Interviewer: The target is a hemerythrin-like domain-containing protein from Muribaculaceae.

Target sequence: MTLIRTTTSLSAVLLQEPSVIPVINRFGIRLGVSNATVGRICEIHSLDSNFVLAILNTLVNEGYFPENLLRGCGCHEVAGYLAKADNDCRRTLVPNVLAHFGRLMSTVSGESNMPMIHGMARHALASLDEAIECELTEVFPMVMQPDASRQADVYRMVARHTERMCDCWSEIADLRSMLVNLVSGEMDSNLLYAVIVAVGALENDLHKNNRLRSRILLPLLSETNPCGGAADSGQ

Starting minibinder: SKPRRRLADFLVDYAGQLGKTDEQLEELKEQLEELLEEFAEIEAENDGIPPDELFFRFAAKAIEILFAWLRKYA

In silico complex, binder last:
Amino acid sequence: MTLIRTTTSLSAVLLQEPSVIPVINRFGIRLGVSNATVGRICEIHSLDSNFVLAILNTLVNEGYFPENLLRGCGCHEVAGYLAKADNDCRRTLVPNVLAHFGRLMSTVSGESNMPMIHGMARHALASLDEAIECELTEVFPMVMQPDASRQADVYRMVARHTERMCDCWSEIADLRSMLVNLVSGEMDSNLLYAVIVAVGALENDLHKNNRLRSRILLPLLSETNPCGGAADSGQ
Amino acid sequence: SKPRRRLADFLVDYAGQLGKTDEQLEELKEQLEELLEEFAEIEAENDGIPPDELFFRFAAKAIEILFAWLRKYA
Repeated sequence: MTLIRTTTSLSAVLLQEPSVIPVINRFGIRLGVSNATVGRICEIHSLDSNFVLAILNTLVNEGYFPENLLRGCGCHEVAGYLAKADNDCRRTLVPNVLAHFGRLMSTVSGESNMPMIHGMARHALASLDEAIECELTEVFPMVMQPDASRQADVYRMVARHTERMCDCWSEIADLRSMLVNLVSGEMDSNLLYAVIVAVGALENDLHKNNRLRSRILLPLLSETNPCGGAADSGQ
Repeated sequence: SKPRRRLADFLVDYAGQLGKTDEQLEELKEQLEELLEEFAEIEAENDGIPPDELFFRFAAKAIEILFAWLRKYA
């Protein structure tokens, strides 16, 4: 997809890339956008258009990641977005996977590994929910706290938590691979497709948000510059 | 490694909920541990194999082991 700009029609983006819809919802933007541009919608919602455009473009273009621009937005804006993404994940993405999986399971017949794979899905989603709970109730409050005396402790907590979120993503990626390659038994192929699409949407959202955690949030918290006393100044 | 261990641990836990004896479950654990060791050797000797492919091959064999075990103790 071509680069999204302030003058780009939001409707045109949504028609070409429906995966953008949950992301605009995190900004409080609802469907029914008519012919409004991204820039106009940002004005109406009092949003930082540079941040919104960066998020949208990183979603629709795998090779696009404006690291310097996103770091310039700061910890509070990035953590604020990630908190909205976490809440959306718990309220929408996870229930969607569970609902589609439930429908699929009702069509499974004969000897099948699907009960085992369904258990794996529930385990992965429970682990993700626990990690999200920790992020919302422990990690982000510490990130938002202006206390230079605790900066090293906050960095270590966020680094460990970033690894935990990467593990969650990896577990979802493994689940998608098993659904594509290893399912057995007779089942409704359209419902299997729907489950794979729902799991893929969750996987992709975790991937995109984990880049924000590892490449933007964590470096902003650490002393990655010479002044902060980090052992690895060029890291 | 971590994804393979994670799957093996899940399969043992899943099997443990199916009313088998501790001796029967230990047999499954031993088979999965042998498979984990086999794949650790493959990974160490073949740095050209993508991690996703190693996971897929491991998962296929681990599932076969579980279902053979389930049929044995049905």

Designer: All the structures and outcomes here are computed predictions, not laboratory measurements.

Interviewer: What does I63F do in the binder's third helix?

Designer: It scores below the starting design, which remains the parent. Ile63 rests against the target's Met116, Met178 and Leu182. A rigid ring may fit that hydrophobic patch less well, but the mutant cannot be placed reliably, so its contacts are unknown.

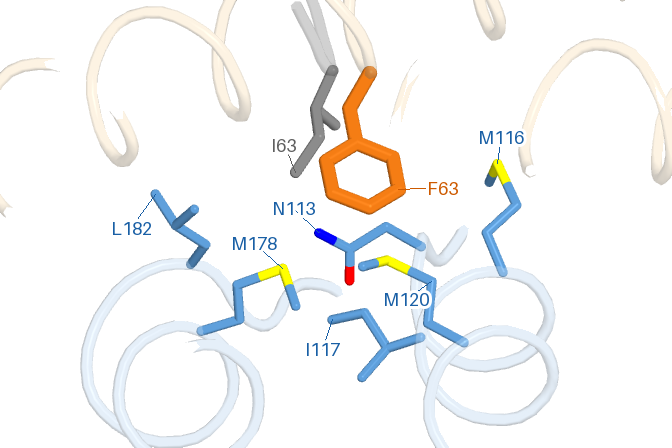
I63F near target Met116, Met178 and Leu182, with the old side chain gray, the new one orange and target residues blue. These views use one predicted model apiece and draw its polar contacts as dashes; the discussion ignores those that don't recur across predictions.

Interviewer: And L54I, on the same helix?

Designer: The modelled interaction gets weaker, so Leu54 stays. That leucine has no consistent contact with the target, and the mutant's placement is uncertain. The contacts don't explain this loss.

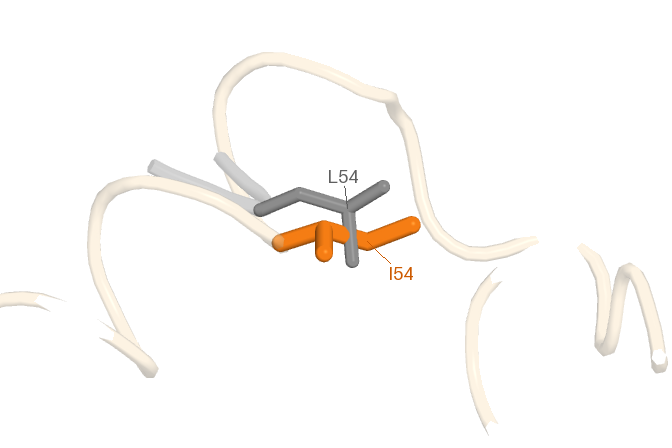
L54I, with no target residue close enough to be drawn.

Interviewer: What about F10L, in the first helix?

Designer: That is predicted to weaken binding greatly, and it is dropped. The binder's Phe10 lies across target Met116, Gly119, Met120 and His123. Glycine has no side chain, so it leaves a hollow that a broad ring can cover. Leucine probably covers it poorly, though there is no dependable model of that complex.

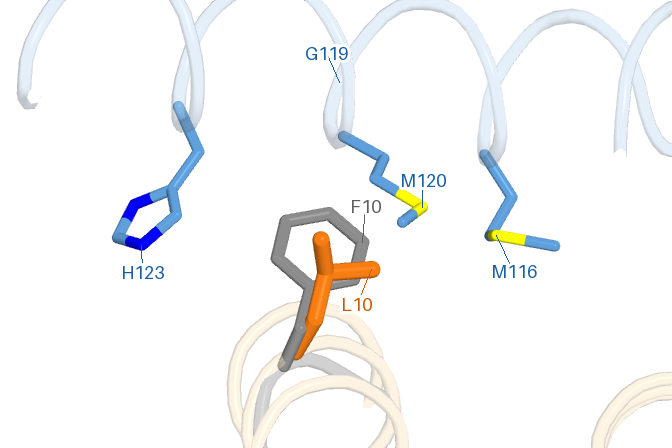
F10L laid onto the parent's pose, beside target Met116, Gly119, Met120 and His123.

Interviewer: How does P3R fare?

Designer: It scores far above the parent and takes its place. Near the beginning of the binder's first helix, Pro3 only grazes the target's Ser170 and Asp174, whereas Arg3 forms a salt bridge with Asp174. A long, positively charged side chain seems well suited to this acidic stretch.

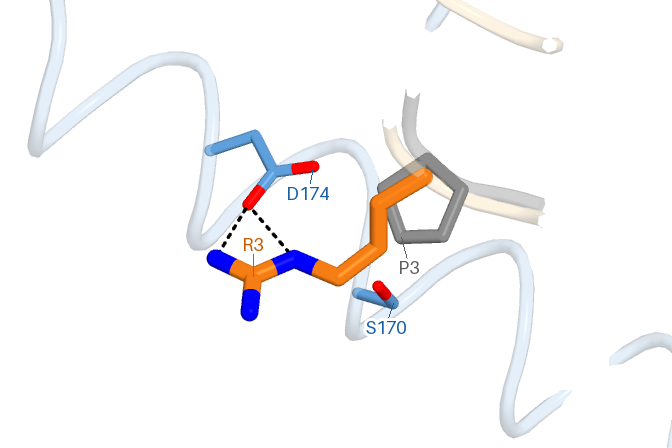
P3R with target Ser170 and Asp174.

Interviewer: With Arg3 in place, what does I63F do?

Designer: The modelled interaction gets much weaker, and Ile63 stays. Here the isoleucine touches target Met116 and Met178, and phenylalanine adds Leu182. Other contacts appear along the binder's third helix, but its Phe10 and Leu11 lose target Met116, and its Phe56 loses Leu182. The ring may gain its contacts by unsettling more useful ones.

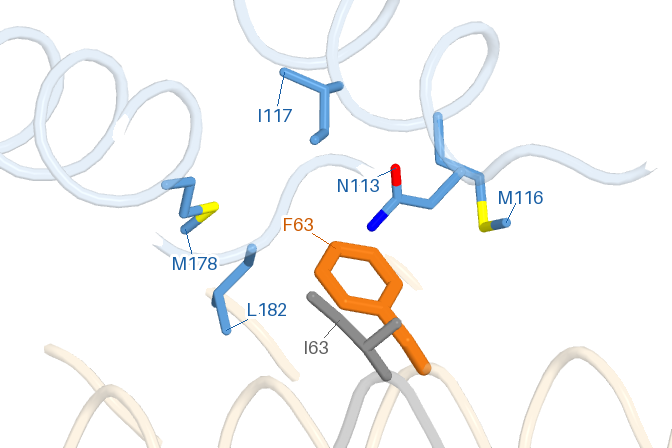
I63F among target Met116, Ile117, Met178 and Leu182.

Interviewer: What happens with F56M, in the third helix?

Designer: It is predicted to strengthen binding, and it is carried forward. Phe56 meets the target's Asn181 and Leu182; methionine keeps both and also reaches Ser177 and Met178. Its flexible chain probably follows the target helix more closely, although the binder's Ile63 gives up its own contact with Met178.

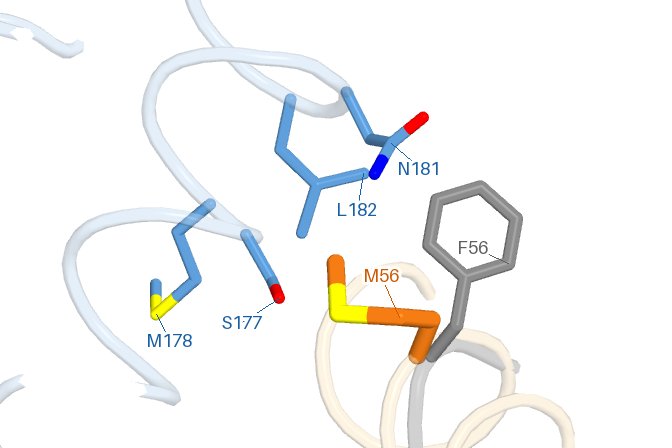
F56M against target Ser177, Met178, Asn181 and Leu182.

Interviewer: And the pair D13M/F67Y?

Designer: This design scores above the parent, so both mutations join Arg3 and Met56. In the first helix, Asp13 has no lasting partner, while Met13 leans on target His123. In the third, Phe67 touches target Asn113 and Met116, and Tyr67 retains only Asn113. The added packing on histidine could account for the gain, but neither mutation is tested alone.

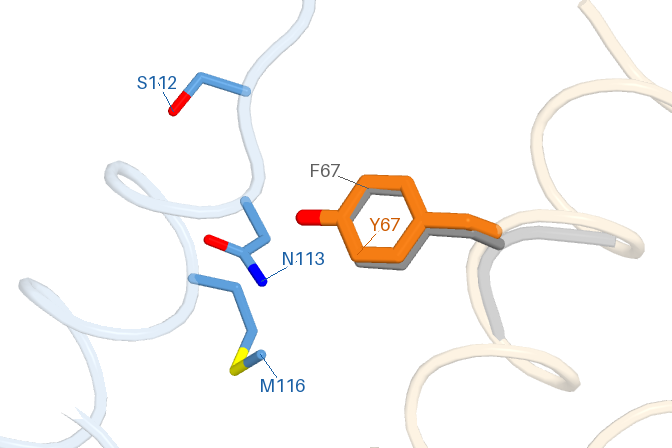
F67Y near target Ser112, Asn113 and Met116.

Interviewer: What if position 56 changes again, with M56I?

Designer: Predicted binding is about the same, and the parent keeps Met56. Isoleucine covers the same target residues, Ser177, Met178, Asn181 and Leu182, and the binder's Phe55 picks up Met178. The site appears to accept either of these nonaromatic hydrophobic side chains, so methionine's flexibility may matter less than its lack of a ring.

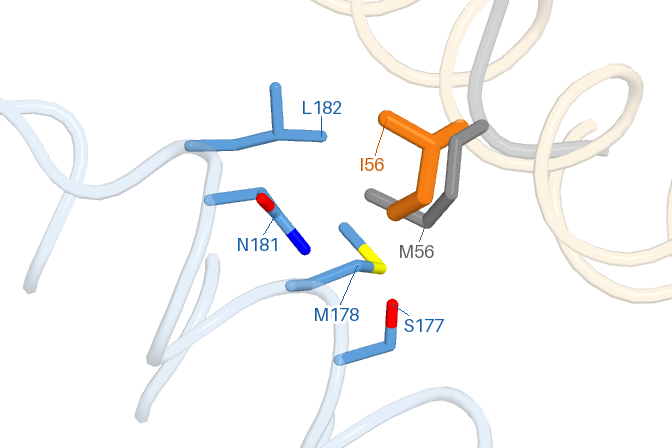
M56I with target Ser177, Met178, Asn181 and Leu182.

Interviewer: How about Y14W, in the first helix?

Designer: It scores roughly level with the parent and is not adopted. Both rings sit against the target's Pro115 and Met116. A salt bridge also appears between binder Arg71 and target Glu111, with no evident net benefit.

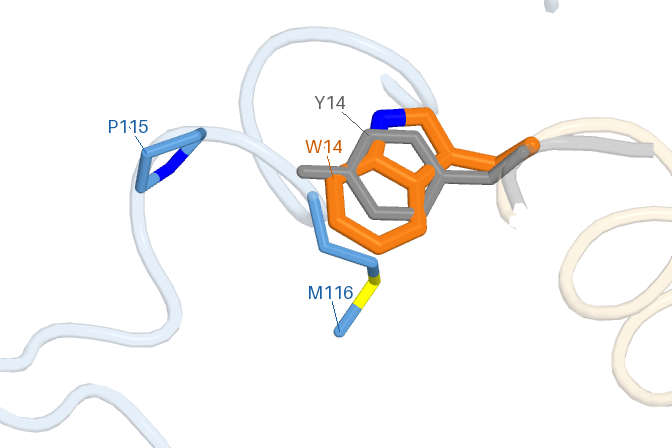
Y14W beside target Pro115 and Met116.

Interviewer: What comes of K2G/F10W?

Designer: Together they are predicted to weaken binding, so neither is kept. Glycine removes Lys2's salt bridges to target Glu163 and Asp167. Trp10 still covers target Gly119, Met120 and His123, but lacks the contact Phe10 makes with Met116. The cost could lie in the lost charge, the altered packing or both.

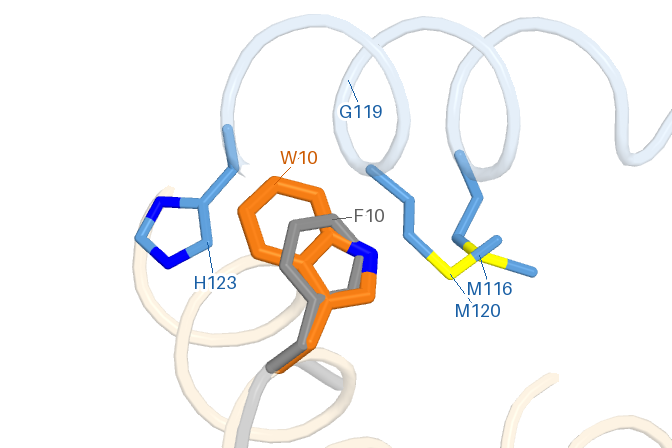
F10W with target Met116, Gly119, Met120 and His123.

Interviewer: And R3Y/Y14F?

Designer: That design scores far below the parent and is set aside. Tyr3 touches target Ser170 but cannot replace arginine's salt bridge to Asp174. Phe14 keeps tyrosine's contacts with target Pro115 and Met116, which points to position 3 as the likelier cause without isolating it. Elsewhere, binder Arg6 and Tyr67 gain hydrogen bonds to the target backbone, which evidently don't compensate.

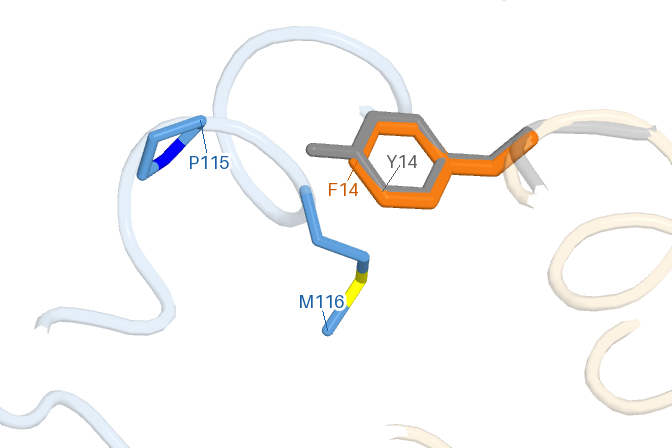
Y14F next to target Pro115 and Met116.

Interviewer: What does R6K do in the first helix?

Designer: The modelled interaction gets weaker, so Arg6 remains. Arginine hydrogen-bonds to target Ser170, lies against it and Glu171, and forms a salt bridge with Asp174. Lysine pairs with Asp167 and Glu171 instead, and binder Leu7 loses target Met178. Positive charge alone seems insufficient here; arginine's reach and its broad, hydrogen-bonding tip probably matter too.

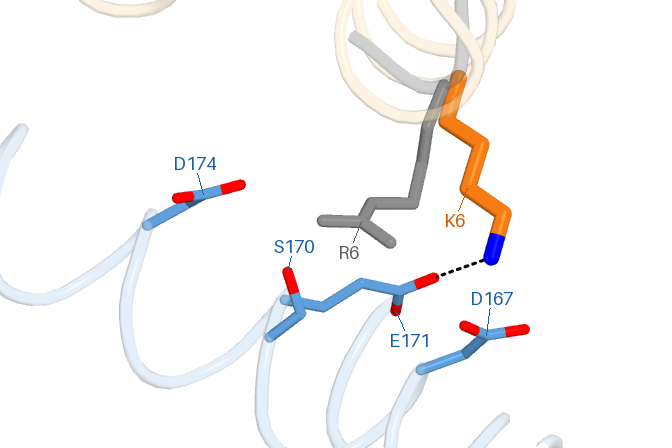
R6K among target Asp167, Ser170, Glu171 and Asp174.

Interviewer: Where does Y14L land?

Designer: Far below the parent, which keeps Tyr14. Leucine holds on to target Met116 but no longer reaches Pro115. The binder's Leu7 and Ile63 also lose target Met178 and Leu182, respectively. Aromatic rings often stack well on proline, which may be why tryptophan is tolerated here and leucine is not.

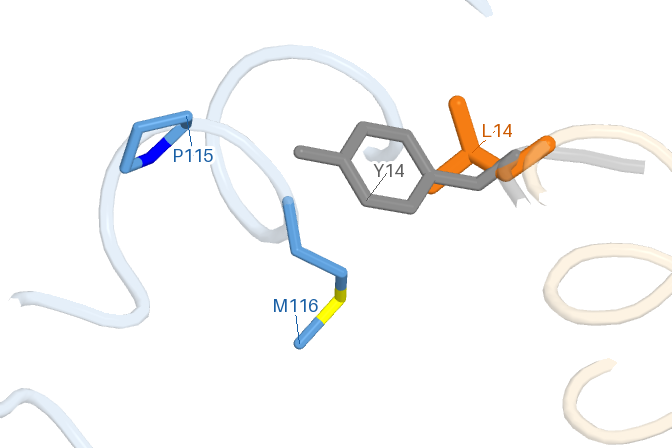
Y14L with target Pro115 and Met116.

Interviewer: What about R3D/Y14V?

Designer: The pair is predicted to weaken binding sharply and is discarded. No trustworthy arrangement of the complex emerges, so any reason is inferred from the parent. Asp3 would put a negative charge near target Asp174, in place of a salt bridge, and Val14 is probably too short to span target Pro115 and Met116. Their shares of the loss can't be separated.

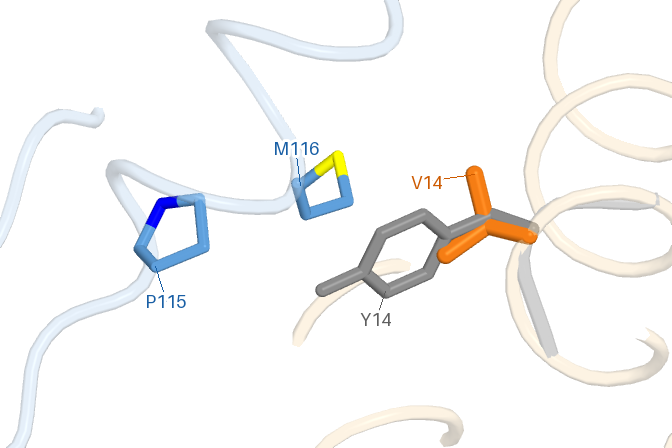
Y14V laid onto the parent's pose, near target Pro115 and Met116.

Interviewer: How does R6M/R71V compare?

Designer: It scores below the parent, so both arginines stay. Met6 still touches target Glu171, but the hydrogen bond to Ser170 and the salt bridge to Asp174 are gone, and binder Leu7 again loses Met178. In the third helix, Arg71 only brushes target Glu111, and valine has no regular partner. Position 6 looks the more probable cause, in keeping with R6K, though both mutations may contribute.

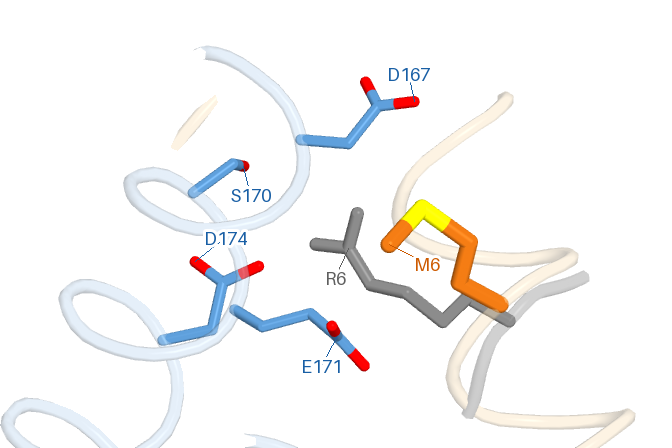
R6M beside target Asp167, Ser170, Glu171 and Asp174.

Interviewer: And I63F on the present parent?

Designer: The modelled interaction is essentially unchanged, and Ile63 is retained. Isoleucine touches target Met116 and Leu182, and phenylalanine adds Ile117, Met120 and Met178. This time the binder's first helix keeps its contacts, perhaps because the intervening mutations let the ring settle differently. The same mutation can be costly in one parent and neutral in another, and extra contacts need not improve a design.

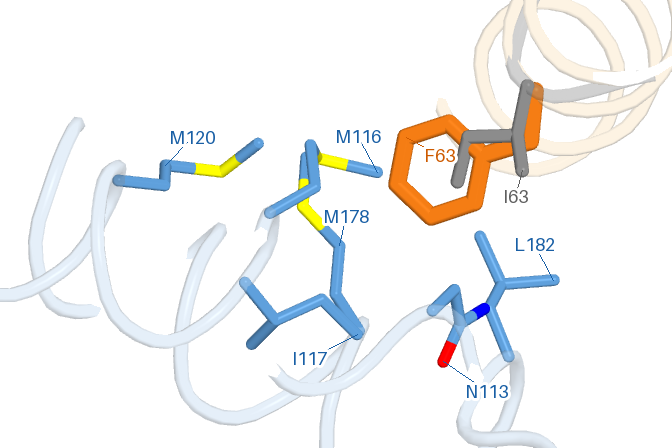
I63F among target Met116, Ile117, Met120, Met178 and Leu182.

Interviewer: Which design ranks highest overall?

Designer: The one carrying P3R/D13M/F56M/F67Y. It scores far above the start, and its interface is predicted with confidence.

Its sequence: SKRRRRLADFLVMYAGQLGKTDEQLEELKEQLEELLEEFAEIEAENDGIPPDELFMRFAAKAIEILYAWLRKYA

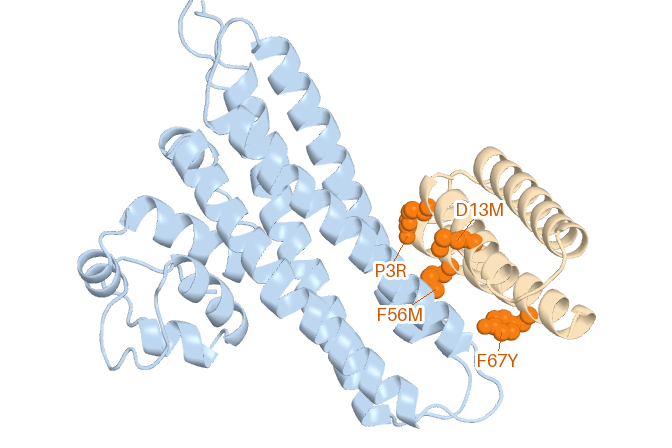
The whole final complex, with the target pale blue, the binder pale orange and the side chains that differ from the start as orange spheres.

Interviewer: So what does this target want from a binder?

Designer: The predictions favor a positively charged end of the first helix next to a broad hydrophobic face. Binder positions 3 and 6 do best as arginines, both pairing with target Asp174. Lys2 meets target Glu163 and Asp167, though its contribution is not isolated. Farther along, they favor phenylalanine at 10 over target Gly119 and Met120, and tyrosine or tryptophan at 14 against Pro115 and Met116, with the binder's Leu7 and Leu11 packing alongside.

On the third helix, they favor methionine or isoleucine at 56, facing target Ser177, Met178, Asn181 and Leu182, and isoleucine at 63, facing Met116 and Leu182. The binder's Met13 and Tyr67 are supported only as a pair. The predictions argue against replacing Arg3 or Arg6, even with lysine at 6, against trading the rings at 10 or 14 for leucine, and against isoleucine at 54. Phenylalanine at 63 is neutral at best.